# Reading a minibinder's interface with a solute-binding protein

The starting design is an 81-residue minibinder that lays a four-stranded sheet against its target, a solute-binding protein family 3/N-terminal domain-containing protein from Alphaproteobacteria. All structures and binding changes here come from a computer's assessment of predicted interfaces, without any measurement.

Target sequence: MTCFVGFSSIAQAAEIKVGQGILPPYGIKESNSGIEVDIVRAALAKKGHTITVRFVPFGRVGKDFTDGKIDAANTLTSSSGVKAEYSDSHIAYQNVATTLKDGGPKIATIADLSAYKVVAFAKASIFLGSDFAKMAAGNKKYREVADQATQNKLLMAGRTQAVVGDIRIFQYYNKQIKDQIELKEVIFNKIFEPTNYSVAFKDAKIRDDFNAGLKELRDSGEYDKIIAKYISN

Starting binder: MKIKSSDIEKVKERAEERLKPKELSYKDGVLEIVLKETEDSVSGFNLYFDEEGNIDEVLPYGEDMTPETIKKILKKLLEEE

Modelled complex:
């Protein structure tokens, strides 16, 4: 009598409580959705899991994870100091300097921003490294906005010459305002390194299932379709 | 600098009344106060609120936002009178 029986890989589908920072289009509390939410939901669904989402202020997910309030935390790195089972990278953020194509400044480096009106996201001068901090401290025309939705209007109105922030956040808010104002063509000047993020898990088996599902999403083109839903057209 | 505030709306009202800012906006725990904006410069600062409504950080930007200037402005914002 053989006792080597393959156990069902679906002994029980898990419901996974996922922490997500509020940051459209990556995490959208009002619609229980967003790029990161949809990727994580779809990847885990490949292996029979479901998710619920706890939306928190951006940057708070690590604390909630450590406090045991969530089973998984989006938008972390293994260098964060949070002890966890980290996934493969599920998303990269790409900060850019966005300028008008016609009549906009030429921006090849962070230092080039010193000559121009610059608007950035809240705490960009802390988060974007020492070269950016130096530019910000020395630039009499530098400001940080509370509401990233306003940055696009400032650029289109000529009230700023460069917008510093994530390329997908800019594209998202362009979609939101296209019926309110006439949009001008822009250049996304890639003067910053991308930041690769992972999902932190409590359970290594769930992490491995996520990695497998994520690979399937990427290989099938579903990953790119999820992103395009929020930023294309 | 950590300053207890139980009512973000009161801080916003005082900012409007006492600072007469060029622009005032609030989103997700950040109060942006633009004091002056010209073609060649901007002066302003952001107040960052924690989950309890306390002012947790103040970040100045632009021209003439020295530590002394910020201290003076914060005194105006936080006094009852």
């Amino acid at each position: 009598m053989t006792c080597f029986v393959g156990f069902s890989s679906i002994a029980q589908a898990a419901e996974i409580k996922v922490g997500q920072g509020i940051l459209p289009p990556y995490g959208i509390k009002e619609s229980n959705s967003g790029i990161e939410v949809d990727i994580v939901r779809a990847a885990l669904a490949k292996k029979g899991h479901t998710i619920t989402v706890r939306f928190v202020p951006f940057g708070r997910v690590g604390k909630d994870f450590t406090d045991g309030k969530i089973d998984a935390a989006n938008t972390l790195t293994s260098s964060s100091g949070v002890k966890a089972e980290y996934s493969d990278s599920h998303i990269a953020y790409q900060n850019v300097a966005t300028t008008l194509k016609d009549g906009g400044p030429k921006i090849a480096t962070i230092a080039d921003l010193s000559a121009y009106k610059v608007v950035a996201f809240a705490k960009a001068s802390i988060f974007l490294g020492s070269d950016f901090a130096k530019m910000a401290a020395g630039n009499k025309k530098y400001r940080e906005v509370a509401d990233q939705a306003t940055q696009n209007k400032l650029l289109m109105a000529g009230r700023t010459q460069a917008v510093v922030g994530d390329i997908r956040i800019f594209q998202y808010y362009n979609k939101q305002i296209k019926d309110q104002i006439e949009l001008k063509e822009v250049i996304f000047n890639k003067i910053f390194e991308p930041t690769n993020y992972s999902v932190a898990f409590k359970d290594a088996k769930i992490r491995d299932d996520f990695n497998a599902g994520l690979k399937e999403l990427r290989d099938s083109g579903e990953y790119d379709k999820i992103i395009a839903k929020y930023i294309s057209n | 600098m950590k300053i207890k505030s139980s009512d973000i709306e009161k801080v916003k009202e005082r900012a409007e009344e006492r600072l007469k800012p060029k622009e005032l906006s609030y989103k997700d725990g950040v109060l942006e106060i633009v004091l002056k904006e010209t073609e060649d410069s901007v002066s302003g600062f952001n107040l960052y609120f924690d989950e309890e409504g306390n002012i947790d950080e103040v970040l100045p930007y632009g021209e003439d936002m020295t530590p002394e200037t910020i201290k003076k402005i914060l005194k105006k914002l936080l006094e009852e009178e």

The binder's Glu23, Glu32 and Glu37 form salt bridges with target Arg143, and the first and last also reach target Arg159. Binder Val42, Asn46 and Glu32 hydrogen-bond to the target backbone at Lys140, Glu144 and Ala146, respectively. Binder Val30, Tyr48, Leu59 and Tyr61 supply packing, while Glu51 pairs with target Arg60.

## Glutamine in place of Glu51

Problem: What follows from neutralizing this binder loop residue?

Solution: The modelled interaction gets much weaker. Glutamine still touches target Arg60 but cannot form the salt bridge. The binder shifts, and its Val42 loses the backbone bond to target Lys140, suggesting that the charge helps position the whole sheet.

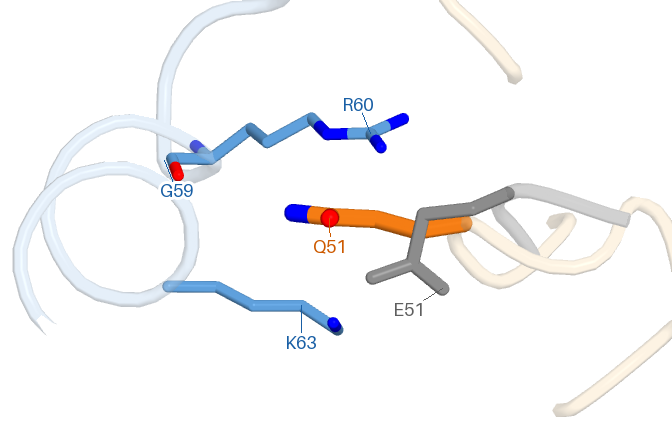
Glutamine (orange) in place of Glu51 (gray), near target Arg60 and Lys63 (blue), with the old binder overlaid on the new pose. Throughout, dashed lines are the polar contacts of just the one model drawn; the discussion ignores those that don't recur across predictions.

## Aspartate in place of Glu23, phenylalanine of Glu32, glutamine of Asn46, asparagine of Gly62

Problem: How do three strand substitutions and one in a loop fare together?

Solution: Predicted affinity is far lower. The shorter Asp23 no longer reaches target Arg159, Phe32 trades its polar bonds for packing, and Gln46 bonds to target Glu144 without gripping its backbone. Asn62 gains contact with target Ala137. No single substitution can be blamed.

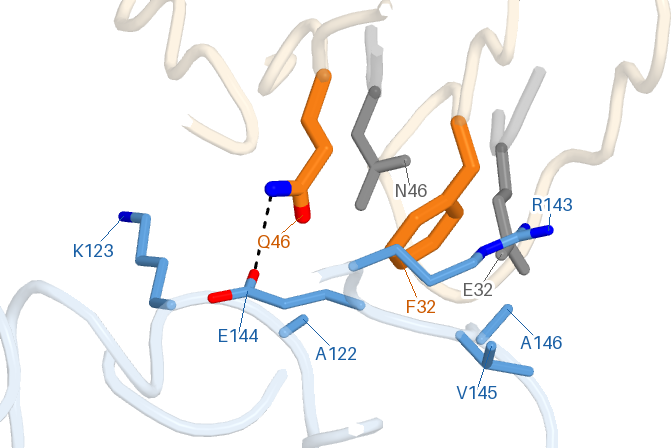
Phenylalanine in place of Glu32 and glutamine in place of Asn46, beside target Arg143 through Ala146.

## Asparagine in place of Glu23

Problem: What does a shorter, neutral side chain do on the first strand?

Solution: It is expected to reduce affinity. The salt bridges to target Arg143 and Arg159 both disappear, and a new one between binder Glu39 and target Lys117 apparently cannot compensate.

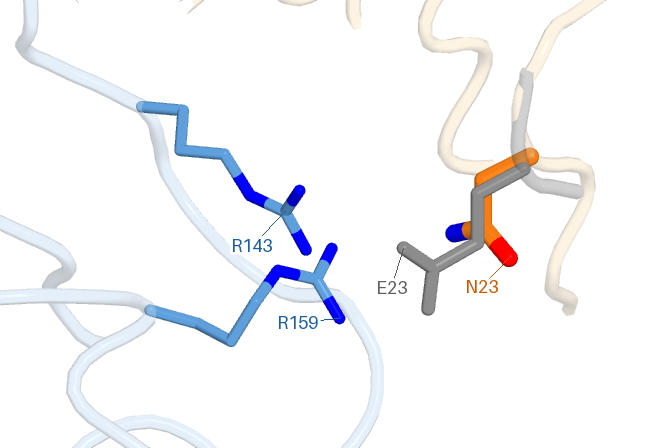
Asparagine in place of Glu23, with target Arg143 and Arg159.

## Glutamate in place of Thr38, tyrosine of Asn46, methionine of Tyr61, asparagine of Gly62

Problem: What happens when this set adds one aromatic ring and removes another?

Solution: The modelled interface deteriorates sharply, leaving no reliable placement. Tyrosine may be too bulky where Asn46 meets the target backbone, and methionine may not reproduce Tyr61's packing against target Tyr142 and Arg143, but the effects cannot be separated.

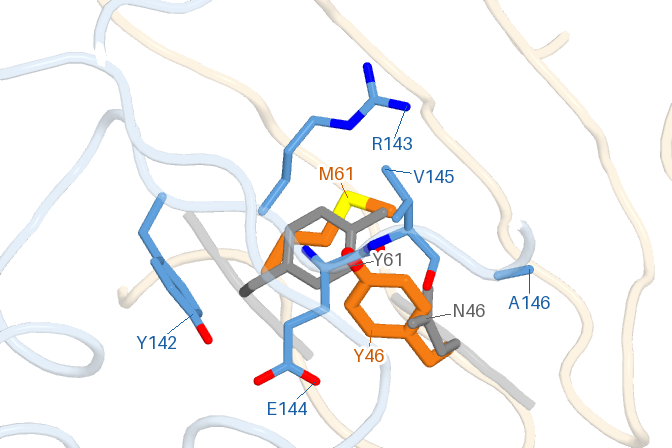
Methionine in place of Tyr61 and tyrosine in place of Asn46, overlaid on the earlier pose beside target Tyr142 through Ala146.

## Tryptophan in place of Asp40

Problem: How does a large ring suit this binder loop?

Solution: Predicted affinity falls steeply, and the binder's position becomes uncertain. Asp40 only grazes target Lys140 and Lys141, so direct contacts do not explain this. Added bulk or lost attraction to the lysines might.

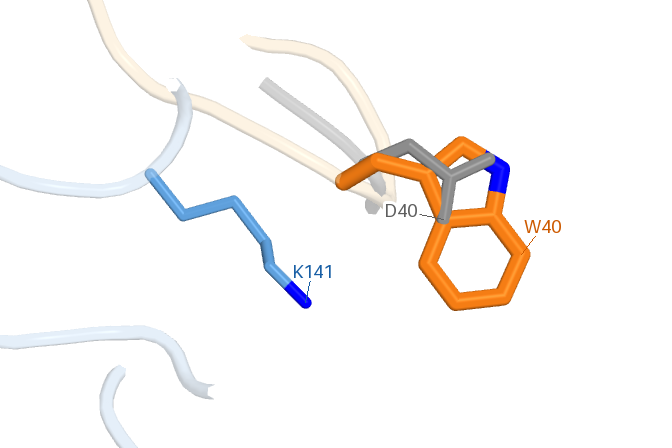
Tryptophan in place of Asp40, overlaid on the earlier pose near target Lys141.

## Glycine in place of Leu59, arginine of Tyr61

Problem: What if the fourth strand loses a side chain and gains a charge?

Solution: The modelled interaction weakens greatly. Glycine gives up leucine's packing against target Lys123 and Ile126, while arginine puts a positive charge beside target Arg143. Either could be costly.

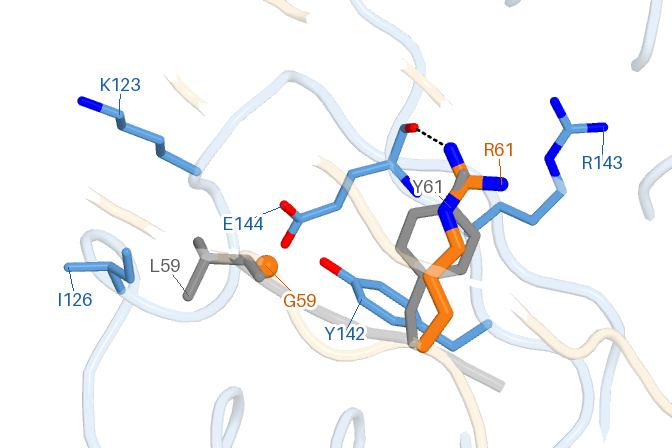
Glycine in place of Leu59 and arginine in place of Tyr61, with target Lys123, Ile126 and Arg143.

## Valine in place of Ile8, proline of Ser41, isoleucine of Val42, leucine of Lys76

Problem: How does the binder respond to changes in both helices and the third strand?

Solution: Its predicted affinity is lower. Position 42 loses its packing and its backbone bond to target Lys140, which binder Gly62 takes over. Neither helix position makes lasting target contact. Proline may distort the strand, though this mutant does not isolate it.

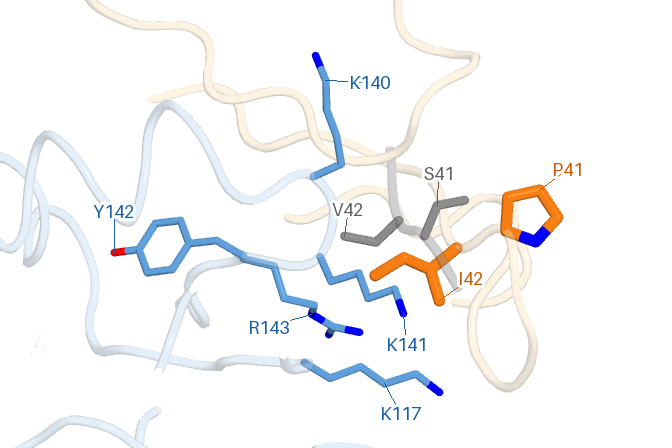
Proline in place of Ser41 and isoleucine in place of Val42, with target Lys140 through Arg143.

## Lysine in place of Glu32, aspartate of Glu51

Problem: What comes of reversing one charge and shortening another acid?

Solution: The pair is expected to reduce affinity severely, and no dependable pose emerges. Lys32 would face target Arg143 with a like charge, and Asp51 may fall short of target Arg60.

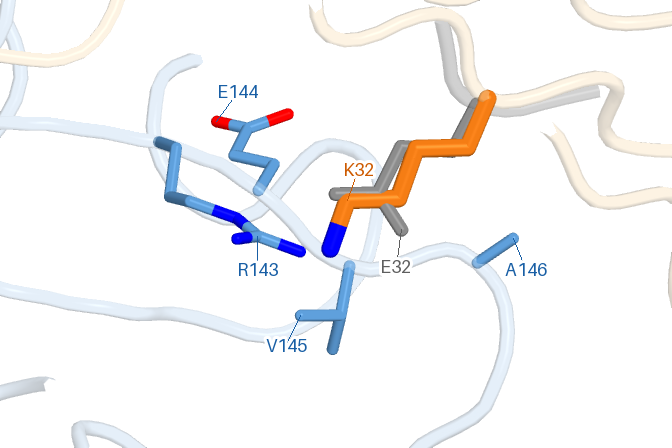
Lysine in place of Glu32, overlaid on the earlier pose beside target Arg143 through Ala146.

## Aspartate in place of Asn46

Problem: Does exchanging an amide for a similarly sized acid matter on the third strand?

Solution: The modelled interaction becomes far weaker, with no settled arrangement. Asparagine donates a hydrogen bond to the backbone of target Glu144. Aspartate lacks that donor and probably also repels the glutamate.

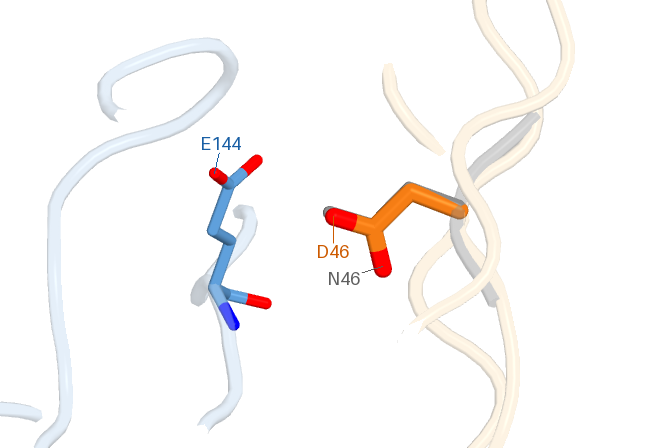
Aspartate in place of Asn46, overlaid on the earlier pose beside target Glu144.

## Leucine in place of Glu32

Problem: How does a hydrophobic residue fare at this second-strand position?

Solution: Predicted affinity is much lower, and the pose is doubtful. Leucine might pack against target Val145, but can neither pair with target Arg143 nor bond to the backbone of target Ala146. Those polar links appear central.

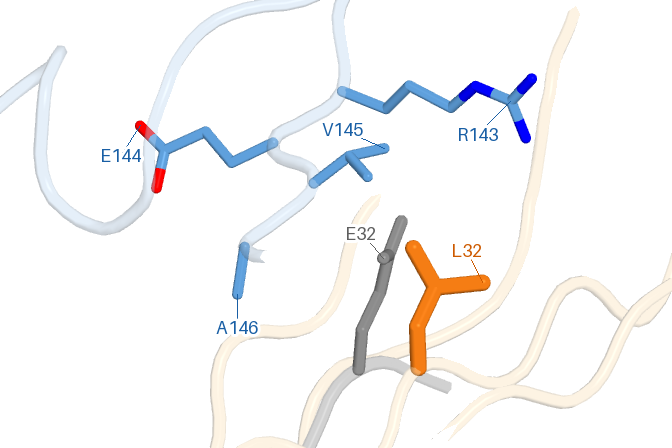
Leucine in place of Glu32, with target Arg143 through Ala146.

## Aspartate in place of Glu23, lysine of Val34, threonine of Glu51, arginine of Leu59

Problem: What does a more positive binding face bring?

Solution: The modelled interface deteriorates badly, and the binder cannot be placed with confidence. Lys34 and Arg59 would lie near target Arg143 and Lys123, so repulsion is plausible, alongside disrupted salt bridges at binder positions 23 and 51.

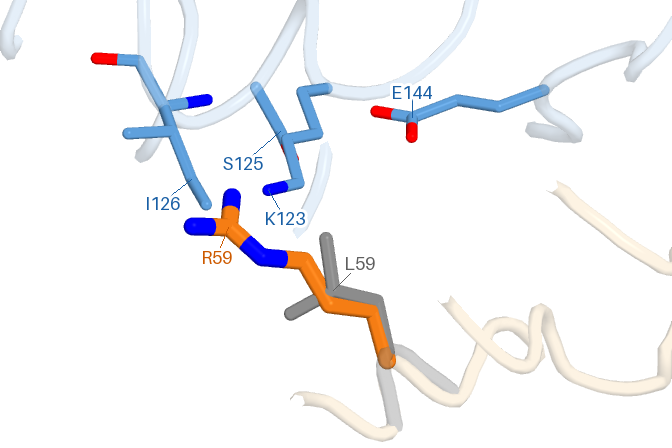
Arginine in place of Leu59, overlaid on the earlier pose near target Lys123 and Ile126.

## Isoleucine in place of Val30

Problem: What does one extra carbon do on the second strand?

Solution: The modelled interaction gets stronger, and this mutant replaces the starting design as the incumbent. Valine touches target Ala122 and Ala146; isoleucine keeps only the latter, while binder Val34 gains contact with target Arg143. The sheet may sit more snugly, though the contacts leave the reason open.

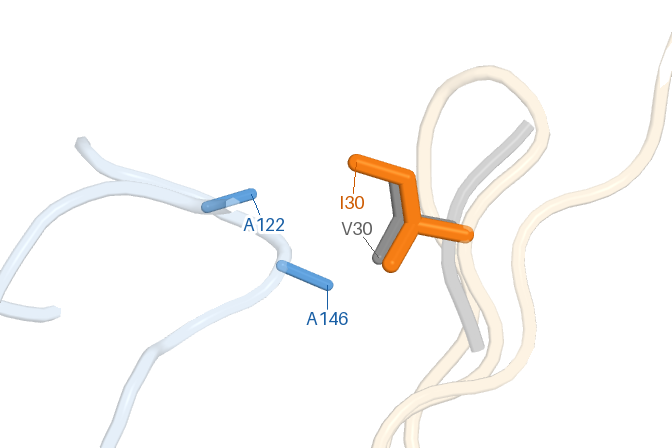
Isoleucine in place of Val30, with target Ala122 and Ala146.

## Proline in place of Ser41

Problem: What does this proline do to the incumbent by itself?

Solution: It is expected to reduce affinity greatly. Serine hardly meets the target, yet replacing it breaks the neighbouring Val42's backbone bond to target Lys140 and binder Glu23's bridge to target Arg143. Proline's constrained backbone probably pulls the strand out of alignment.

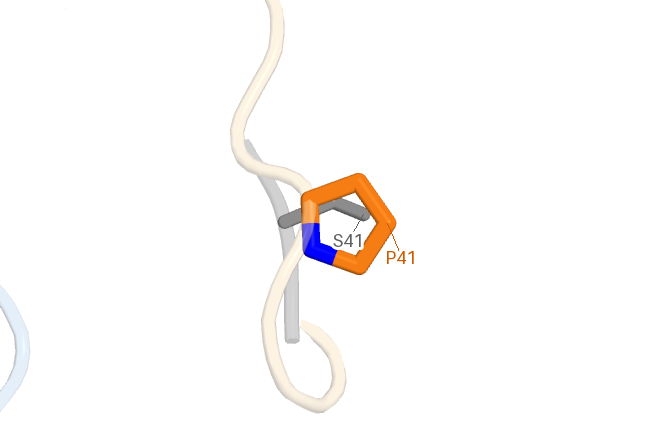
Proline in place of Ser41, with the old binder overlaid on the new pose.

## Leucine in place of Phe45, phenylalanine of Tyr48

Problem: What results from trimming two third-strand side chains?

Solution: The modelled interface improves, and both substitutions join the incumbent. Phe48 still lies against target Ala122 and Lys123, so tyrosine's hydrogen bond to that lysine's backbone seems dispensable. Position 45 has no sustained target contact before or after. The contacts do not explain the gain, which could come from either change.

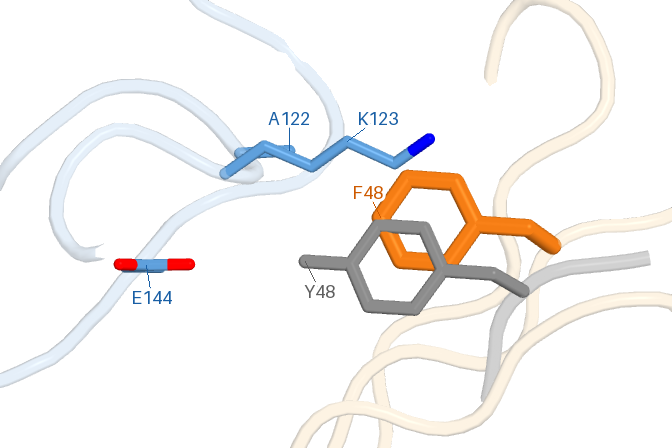
Phenylalanine in place of Tyr48, with target Ala122, Lys123 and Glu144.

## Threonine in place of Ser25, asparagine of Glu32, lysine of Phe48, serine of Thr66

Problem: How do these polar replacements compare with the incumbent?

Solution: Predicted affinity drops a long way, with no trustworthy pose. Asn32 cannot form a salt bridge with target Arg143, and Lys48 swaps a packing ring for positive charge near target Lys123. Both are plausible causes, neither isolated.

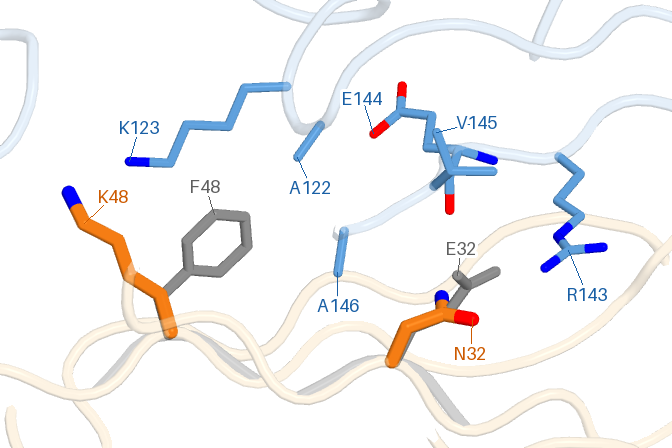
Asparagine in place of Glu32 and lysine in place of Phe48, overlaid on the earlier pose near target Lys123 and Arg143.

## Aspartate in place of Ser25, leucine of Ile30, glutamate of Asp40, alanine of Val42

Problem: What do these mostly conservative substitutions add up to?

Solution: The modelled interaction is much weaker, and its geometry is unresolved. Alanine offers target Lys141 and Tyr142 less surface than valine, and leucine may fit target Ala146 differently. Both also remove beta-branching, which generally favours strands, but the individual effects are unknown.

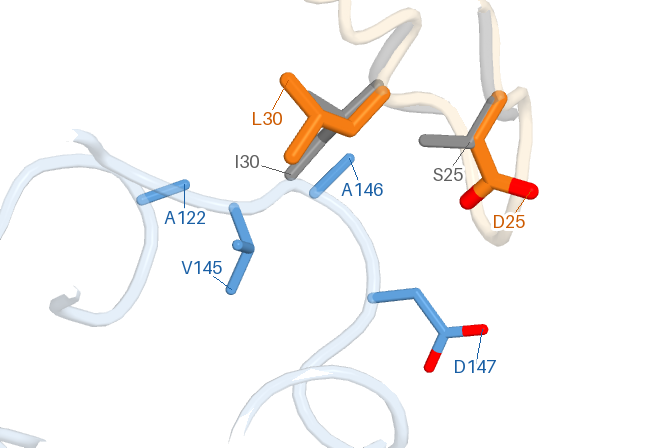
Leucine in place of Ile30 and aspartate in place of Ser25, overlaid on the earlier pose near target Ala146 and Asp147.

## Tyrosine in place of Leu59

Problem: How does an aromatic ring serve at this fourth-strand position?

Solution: Predicted affinity is essentially unchanged, so the incumbent keeps leucine. Both residues rest against target Lys123 and Ile126, suggesting that either supplies enough nonpolar surface.

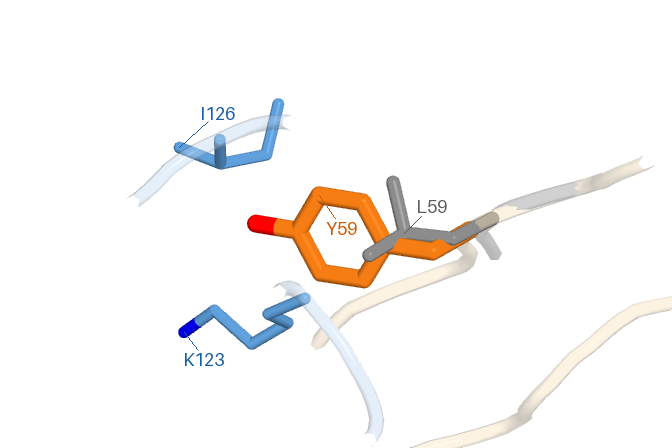
Tyrosine in place of Leu59, with target Lys123 and Ile126.

## Arginine in place of Glu13, lysine of Glu16, isoleucine of Val42, isoleucine of Lys76

Problem: What happens when three helix substitutions accompany a larger strand residue?

Solution: Together they are expected to enhance affinity, and all are kept. With serine beside it instead of proline, Ile42 retains the backbone bond to target Lys140. It packs against target Lys141 and Arg143, where valine meets target Lys141 and Tyr142. The helix residues make no persistent target contact, but may contribute indirectly.

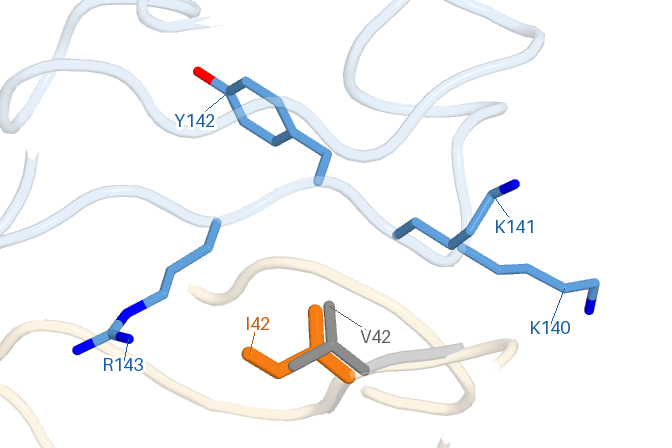
Isoleucine in place of Val42, with target Lys140 through Arg143.

## The resulting design

This last mutant is the best overall, with a confidently modelled interface and far higher predicted affinity than the start. It carries Arg13, Lys16, Ile30, Ile42, Leu45, Phe48 and Ile76.

Final binder: MKIKSSDIEKVKRRAKERLKPKELSYKDGILEIVLKETEDSISGLNLFFDEEGNIDEVLPYGEDMTPETIKKILKILLEEE

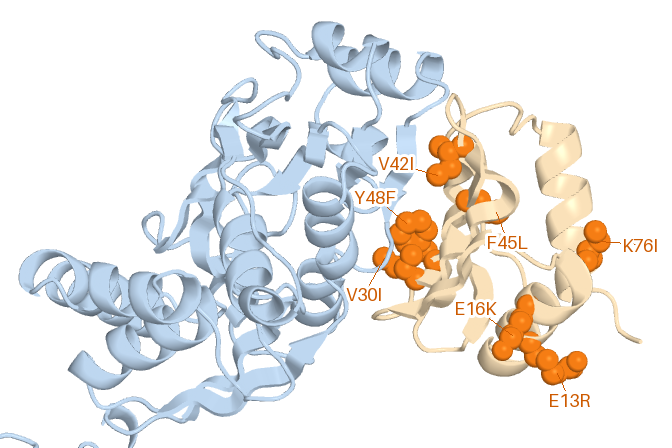
The whole final complex, with the target pale blue, the binder pale orange and side chains that differ from the start as orange spheres.

## What this target wants

The predictions favour acidic side chains facing the target's basic ones. In the final binder, Glu23 and Glu32 pair with target Arg143, Glu37 with target Arg159, and Glu57 with target Lys123. Binder Glu51 now reaches target Arg54 and Lys69, leaving target Arg60 to binder Asp56.

They also favour hydrogen bonds to the target backbone, from the binder's Glu32, the amide of Asn46 and the main chain at 42. Around these, the preferred packing comes from isoleucine at 30 and 42, aromatic rings at 48 and 61, and leucine or tyrosine at 59, although the evidence for 42, 48 and 61 comes only from combined substitutions.

The same predictions argue against neutralizing binder Glu23, Glu32 or Glu51, against tryptophan at 40, proline at 41 or aspartate at 46, and, less directly, against positive charges facing target Arg143 or Lys123.